Q: The target is a GIY-YIG nuclease family protein from Jeotgalibacillus: MERETDHYFYVLYCRDGSYYGGYTIDLDRRLEQHNAGTASKYTRTRRPVEMIHHEVFSTKREAMQAEYAFKKQTRRQKDRYLEERRECHASNSAKLSST

The starting nanobody, numbered sequentially, is: QVQLQESGGGLVQAGGSLRLSCAASGSTFSGRPMGWYRQAPGKEREFVAAIYEVRSPKYADSVKGRFTISRDNAKNTVYLQMNSLKPEDTAVYYCAVLGFDGLEPYYWGQGTQVTVSS

Predicted complex (target, then binder):
């Protein structure tokens, strides 16, 4: 029997500094599509883009729920969300300023 | 499988300059962070510099102002310009493909030796 595939929520950082949240089963292929201009009208005009975050889920529903939750956040909330993920091993300190 | 080939290493006097190149083949690197690391004899491999598609490059404190990382996506090549070299910069320099978040190397090159004489 075929193994279940991984499902990803991901975040791109665009040339204009904006974020794009998305869903895919293949991170490399999707990033390539975005930078080729064949994935989304939003990112096509804001290339190049880079993937700055992803989360893995066992179901499509869970991944899409994460995507929707991210998309509803304000920019300040998105910045905090992403920074907390970068600092997950830095305990409670707010000293980290870059990756 | 991706292949990374470093070049441009060698022997140089302190205060001199070298430019390292890292050519990538076997897959596309568009959108992937790339980095340089180095390893001196008897020491652990250490971060030197990273380059992204959009975010500003990052550098280890010990090389800031002296080293510059750049990339040419059309050639799938990453460069490290090293100026004002010091004997403590002596190491094997490795090119690496980083994970999407830019925190950990996934693929390494073979390395190129840089030796800085006093």
């Amino acid at each position: 029997m075929e193994r279940e595939t991984d499902h990803y929520f991901y975040v791109l950082y665009c040339r204009d500094g904006s974020y794009y949240g998305g869903y895919t089963i293949d991170l490399d292929r999707r990033l390539e599509q975005h930078n080729a201009g064949t994935a989304s009208k939003y990112t096509r005009t804001r290339r190049p883009v880079e993937m700055i975050h992803h989360e893995v889920f066992s179901t499509k529903r869970e991944a899409m729920q994460a995507e929707y939750a991210f998309k509803k956040q304000t920019r300040r909330q998105k910045d905090r969300y992403l920074e907390e993920r970068r600092e997950c091993h830095a305990s409670n300190s707010a000293k980290l300023s870059s990756t | 499988q991706v292949q990374l080939q470093e070049s441009g290493g060698g022997l140089v006097q302190a205060g001199g300059s070298l430019r390292l190149s890292c050519a990538a083949s076997g897959s596309t690197f568009s959108g992937r962070p790339m980095g340089w690391y180095r390893q001196a004899p008897g020491k652990e491999r250490e971060f030197v510099a990273a380059i992204y598609e959009v975010r500003s490059p990052k550098y280890a404190d010990s090389v800031k102002g002296r080293f510059t990382i750049s990339r040419d996506n059309a050639k799938n090549t990453v460069y490290l310009q090293m100026n004002s070299l010091k004997p403590e910069d002596t190491a094997v320099y490795y090119c690496a493909v980083l994970g999407f978040d830019g925190l950990e190397p996934y693929y390494w090159g073979q390395g190129t030796q840089v030796t800085v004489s006093s």

A: Every structure and outcome here is a computer prediction rather than a laboratory measurement.

Q: The first round combines G31S, R32M and R55H. In CDR1, Gly31 grazes the target's Leu31 and Arg32 forms a salt bridge with its Asp28. In CDR2, Arg55 lies against the target's Tyr13, Glu50 and Ile52, pairing its charge with Glu50. What happens?

A: Predicted affinity falls sharply, and no reliable binding pose emerges. Methionine is uncharged and histidine usually is, so losing both salt bridges is a plausible cause.

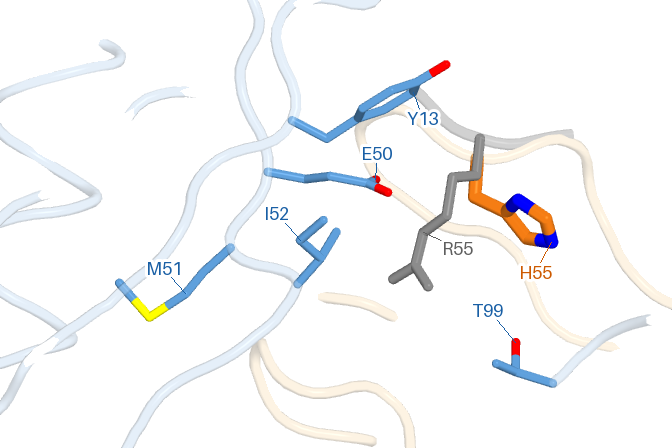
R55H overlaid on the earlier pose near Tyr13, Glu50 and Ile52, with the old side chain gray, the new one orange and target residues blue. In every panel, a dashed line is a polar contact in that particular model; the text follows the consensus of the predictions, so the two can differ.

Q: What about Y52R, R55H and D101S? Tyr52 in CDR2 brushes the target's Glu50, Arg55 pairs with that glutamate, and Asp101 in CDR3 brushes the target's Ile52.

A: This ranks far lower than the starting design, with no dependable pose. An arginine at 52 apparently cannot compensate for the other changes.

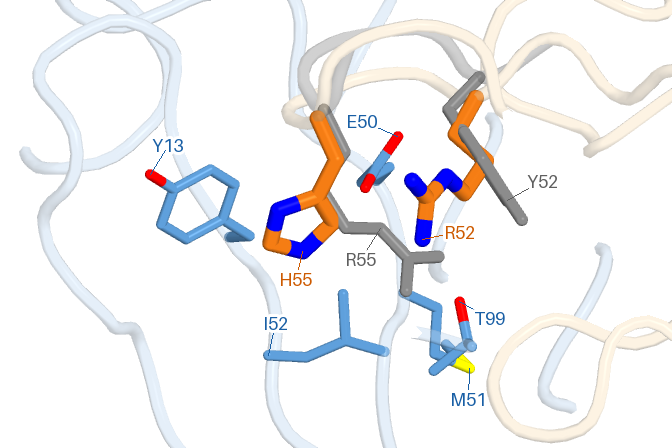
R55H and Y52R overlaid on the earlier pose, beside the target's Tyr13 and Glu50.

Q: R32K and R55M replace the arginines that pair with the target's Asp28 and Glu50, while L103F alters a CDR3 residue without a steady contact. How does that fare?

A: It is expected to reduce affinity, and the pose is uncertain. Lysine keeps its positive charge whereas methionine has none, making position 55 the likelier culprit.

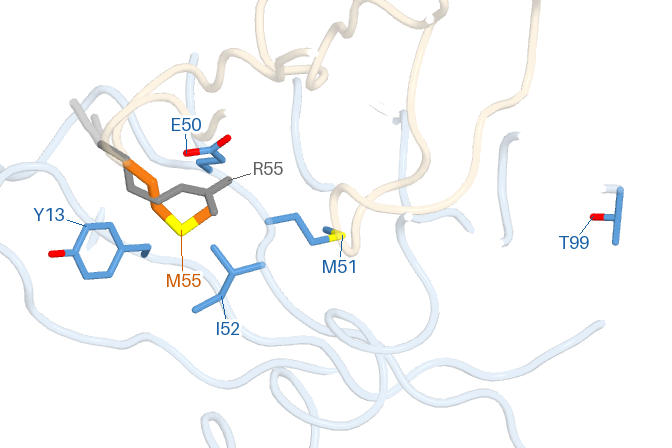
R55M with the target's Tyr13, Glu50 and Ile52.

Q: Suppose the changes are G31N, R32L and Y52N. The old residues respectively skim the target's Leu31, pair with its Asp28 and skim its Glu50.

A: The variant ranks lower, and its placement is unclear. Leucine offers Asp28 no opposite charge, which may matter, though either asparagine could contribute.

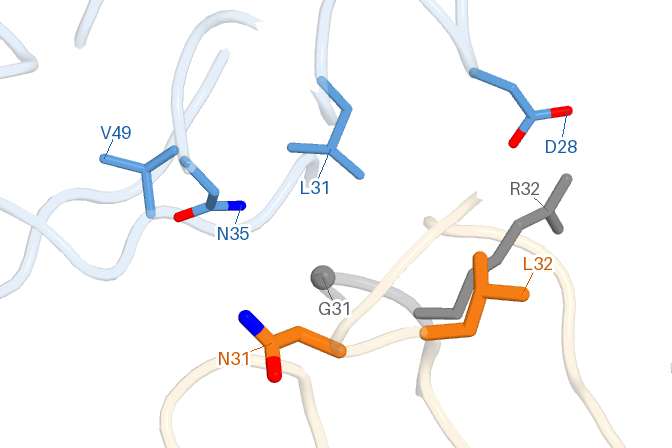
R32L and G31N overlaid on the earlier pose, near the target's Asp28, Leu31 and Asn35.

Q: What comes of S30A, V54D and L103F? Ser30 and Leu103 have no steady contacts, but Val54 in CDR2 nestles against the target's Tyr13, Pro48, Val49 and Glu50, hydrogen bonding to Glu50 through the backbone.

A: Predicted affinity drops steeply, leaving no trustworthy pose. Aspartate probably suits this site poorly, since it brings a negative charge onto a largely nonpolar patch beside a glutamate.

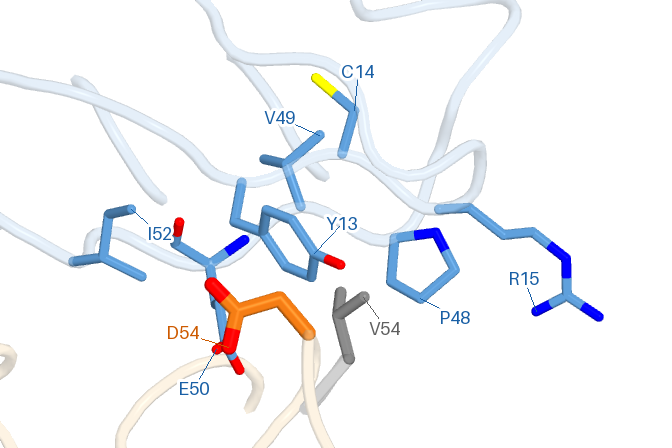
V54D overlaid on the earlier pose, among the target's Tyr13, Pro48, Val49 and Glu50.

Q: G31F, Y52N and D101L replace residues that only lightly touch the target's Leu31, Glu50 and Ile52, respectively. What is the result?

A: The design ranks lower and has no well-defined pose. Phenylalanine may crowd the target helix where glycine fits, but such faint original contacts explain little.

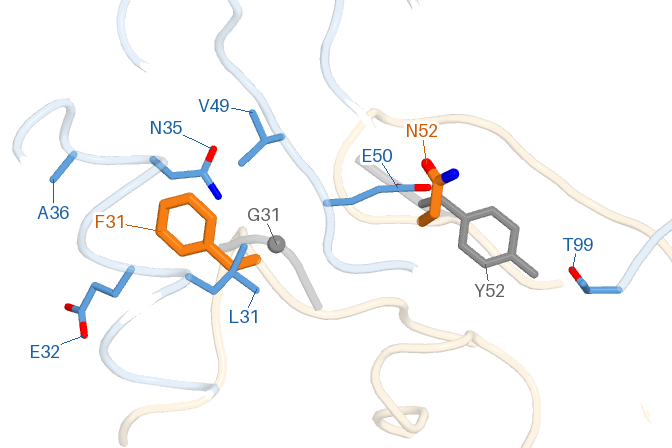
G31F and Y52N overlaid on the earlier pose, near the target's Leu31, Asn35 and Glu50.

Q: How about R55P, F100W and L103F? Arg55 pairs with the target's Glu50, Phe100 in CDR3 rests on its Leu27, Asp28, Leu31 and Met51, and Leu103 has no regular partner.

A: Together they are expected to reduce affinity greatly, and the pose is unresolved. Proline removes the charge and constrains the backbone, while tryptophan may be too large for phenylalanine's hydrophobic seat.

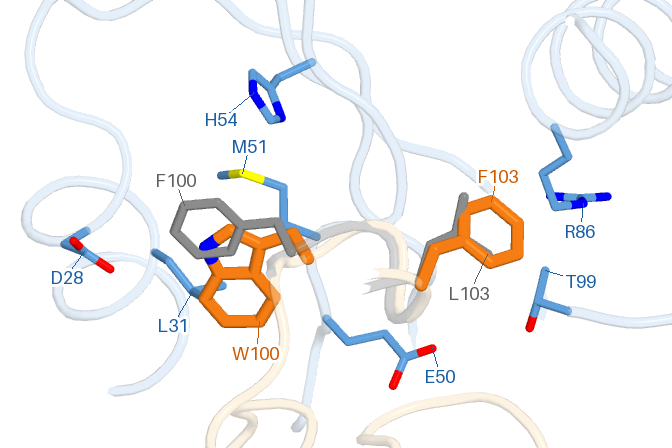
F100W and L103F overlaid on the earlier pose, with the target's Asp28, Leu31 and Met51.

Q: Y52G, V54T and R55Q all sit in CDR2, where Tyr52 skims the target's Glu50, Val54 covers the patch around its Pro48, and Arg55 supplies a salt bridge. What follows?

A: Predicted affinity falls, with no convincing pose. Threonine resembles valine in shape but is more polar, and glutamine lacks arginine's charge, so both may weaken the hold.

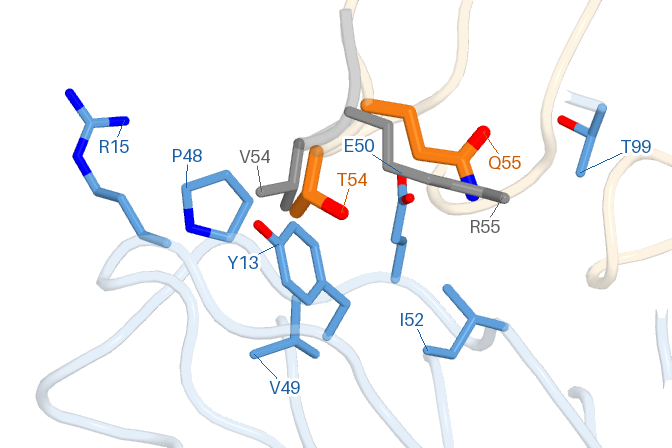
V54T and R55Q overlaid on the earlier pose, by the target's Tyr13, Pro48 and Glu50.

Q: And G31S, Y52R and E53S? Gly31 grazes the target's Leu31, Tyr52 grazes its Glu50, and Glu53 makes a backbone hydrogen bond to Glu50.

A: This ranks far higher and becomes the best design so far, so all three changes carry forward. Ser31 sits against the target's Leu31 and hydrogen bonds to its Glu32 and Asn35. Arg52 lies along Glu50, while Ser53 just brushes Pro48, Val49 and Glu50. Arg55 loses the target's Ile52, and Phe100 its Asp28.

The serine's bonds and a more positive CDR2 facing Glu50 could both help. G31S and Y52R each appeared earlier in lower-ranked variants, but those also gave up Arg55.

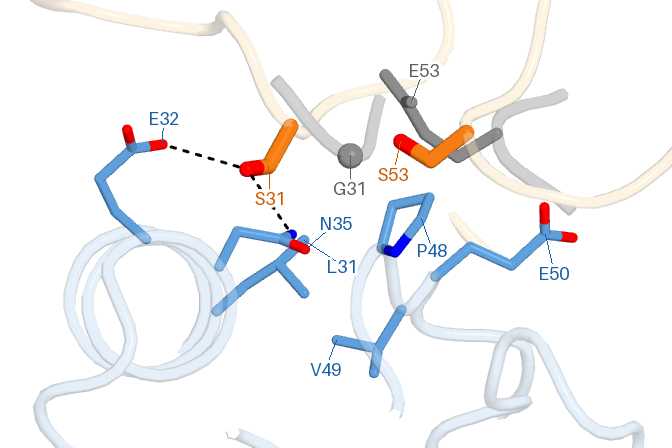
G31S and E53S with the target's Leu31, Glu32, Asn35 and Glu50.

Q: From this design, what do S31G, R55G and G102S do? Ser31 bonds to the target's Glu32 and Asn35, Arg55 pairs with its Glu50, and Gly102 in CDR3 skims its His89.

A: They are expected to reduce affinity substantially, and no pose stands out. Glycine has neither serine's hydroxyl nor arginine's charge, so both loops probably lose their grip.

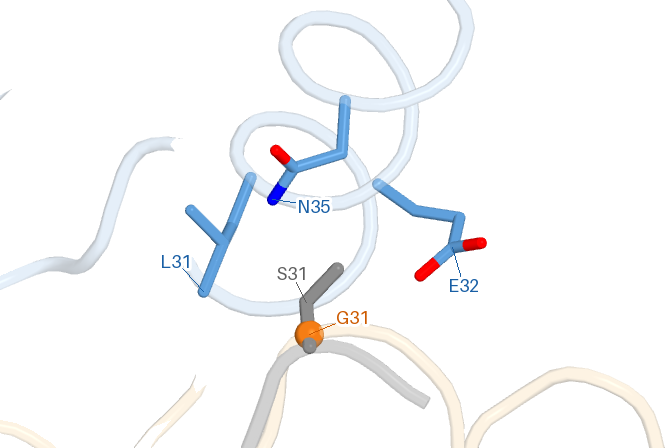
S31G overlaid on the earlier pose, facing the target's Leu31, Glu32 and Asn35.

Q: Consider T28N, R32G and R55D. Thr28 in CDR1 leans on the target's Glu32, and the arginines pair with its Asp28 and Glu50.

A: The variant ranks far lower, without a credible pose. Both salt bridges become impossible, and aspartate at 55 would likely repel Glu50.

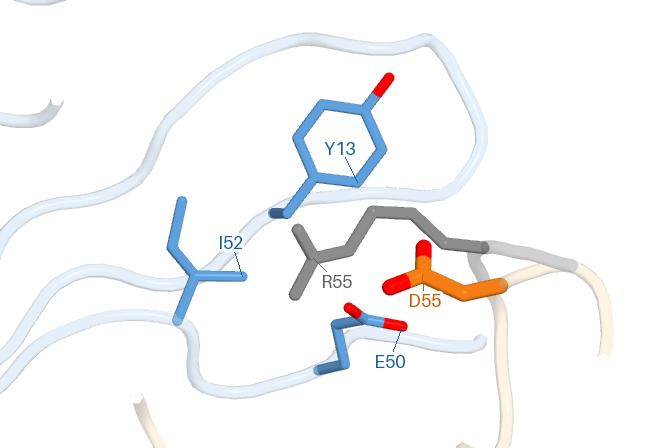
R55D overlaid on the earlier pose, next to the target's Tyr13, Glu50 and Ile52.

Q: What of R32P, V54L and G102Y? Arg32 pairs with the target's Asp28, Val54 fits against its Tyr13, Cys14 and Pro48 through Glu50, and Gly102 skims its His89.

A: Predicted affinity falls a long way, and the pose is in doubt. Proline sacrifices a salt bridge and may distort CDR1. Leucine and tyrosine add bulk, but their effects cannot be separated from proline's.

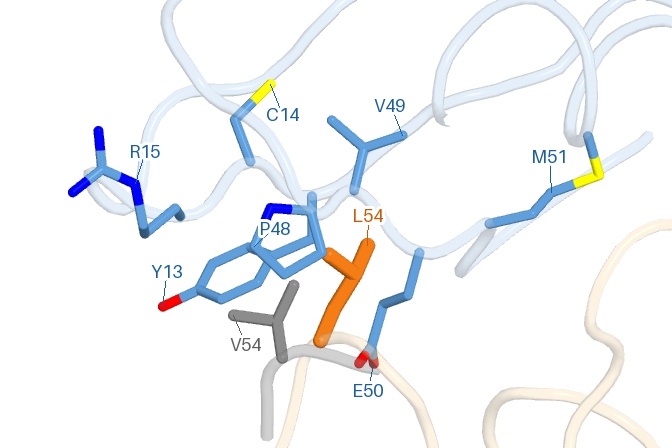
V54L overlaid on the earlier pose, among the target's Tyr13, Cys14, Pro48 and Val49.

Q: Another round brings F29Y, G102S and Y106S. Phe29 in CDR1 rests on the target's Asp28, Gly102 skims its His89, and Tyr106 in CDR3 has no steady contact. How does it compare?

A: Predicted affinity rises, and all three join the best design so far. Tyr29 and Ser106 make no steady contact, and Ser102 still only brushes His89. The gains lie elsewhere: Arg55 regains the target's Ile52, Phe100 regains its Asp28, and Asp101 meets its His53. The loops may be settling differently.

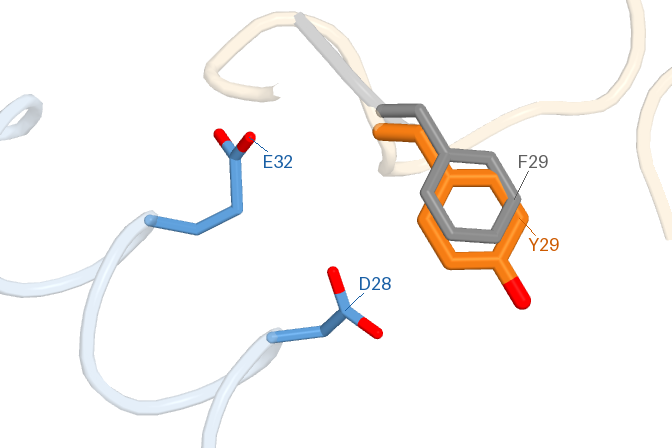
F29Y near the target's Asp28 and Glu32.

Q: What happens with R32K, S53P and R55H? Arg32 pairs with the target's Asp28, Ser53 makes a backbone hydrogen bond to its Glu50, and Arg55 pairs with Glu50 while touching Tyr13 and Ile52.

A: The design ranks lower. Lys32 preserves the salt bridge, but Pro53 touches Glu50 without the backbone bond. His55 still meets Tyr13 and hydrogen bonds to Glu50, yet loses the salt bridge and Ile52. Ser30 and Ser31 also lose their bonds to the target's Glu32, and Val54 its contact with Cys14. This suggests that hydrogen bonding alone is a poor substitute for the charge pair, though proline may share the blame.

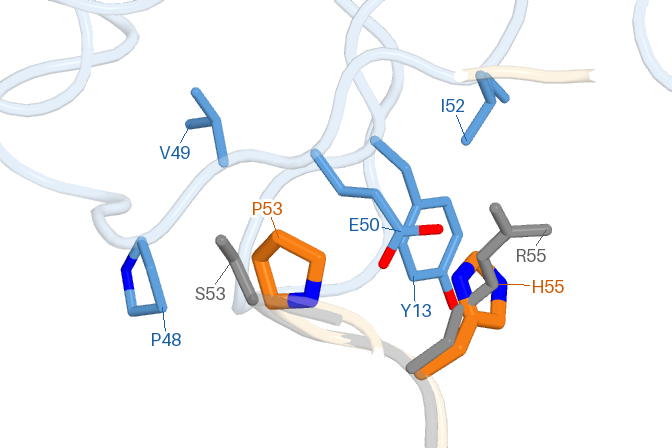
R55H and S53P with the target's Tyr13, Glu50 and Ile52.

Q: P33A in CDR1, with L103F and P105A in CDR3, replaces residues that have no steady target contact. What is the effect?

A: The combination is expected to enhance affinity and is kept in the best design so far. None of the new residues gains a steady contact, while Ser30 loses its bond to the target's Glu32 and Arg55 loses Ile52. The contacts do not explain the gain, although removing two prolines might let the loops relax.

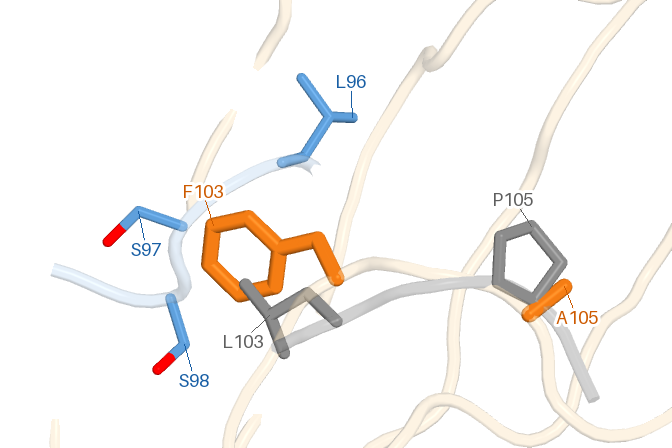
L103F and P105A with the target's Leu96, Ser97 and Ser98.

Q: What about R32P, R52N and F103L? Arg32 pairs with the target's Asp28, Arg52 lies along its Glu50, and Phe103 has no regular partner.

A: Predicted affinity falls heavily, with no reliable pose. Removing two positive charges that face acidic residues is the likeliest explanation.

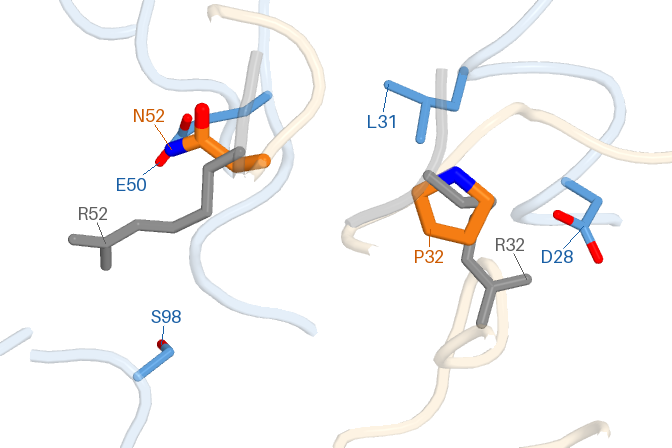
R52N and R32P overlaid on the earlier pose, near the target's Asp28 and Glu50.

Q: Which design ranks highest overall?

A: The one carrying F29Y, G31S, P33A, Y52R, E53S, G102S, L103F, P105A and Y106S. It ranks far higher than the start and has a confidently predicted interface: QVQLQESGGGLVQAGGSLRLSCAASGSTYSSRAMGWYRQAPGKEREFVAAIRSVRSPKYADSVKGRFTISRDNAKNTVYLQMNSLKPEDTAVYYCAVLGFDSFEASYWGQGTQVTVSS

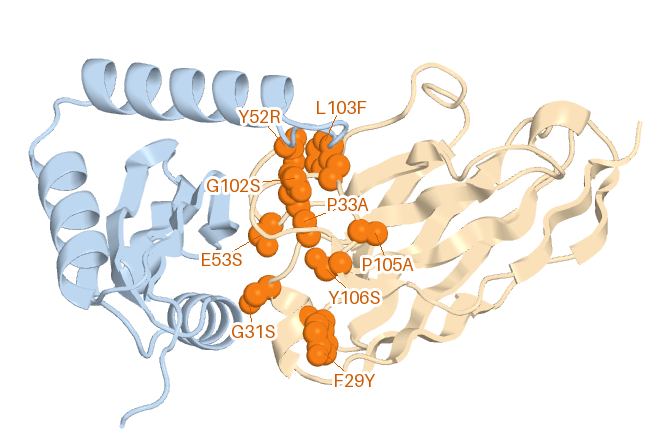
The final complex, with the target pale blue, the binder pale orange and side chains differing from the start as orange spheres.

Q: What does this target want from a binder?

A: The predictions favor positive charges facing two acidic residues: Arg32 for the target's Asp28, and Arg55, supported by Arg52, for its Glu50. Backbone hydrogen bonds from Ser53 and Val54 also hold Glu50. They favor hydrophobic side chains on two patches, with compact Val54 by the target's Tyr13, Pro48 and Val49, and aromatic Phe100 on its Leu27, Leu31 and Met51. Small polar residues complete the interface, Ser31 bonding to the target's Asn35 and Asp101 to its His54.

They disfavor losing the charge at binder positions 32 or 55, acidic residues at 54 or 55, and proline at 32, 53 or 55. Because every round combines several changes, these preferences are inferred from the pattern, and no single change is shown to be responsible.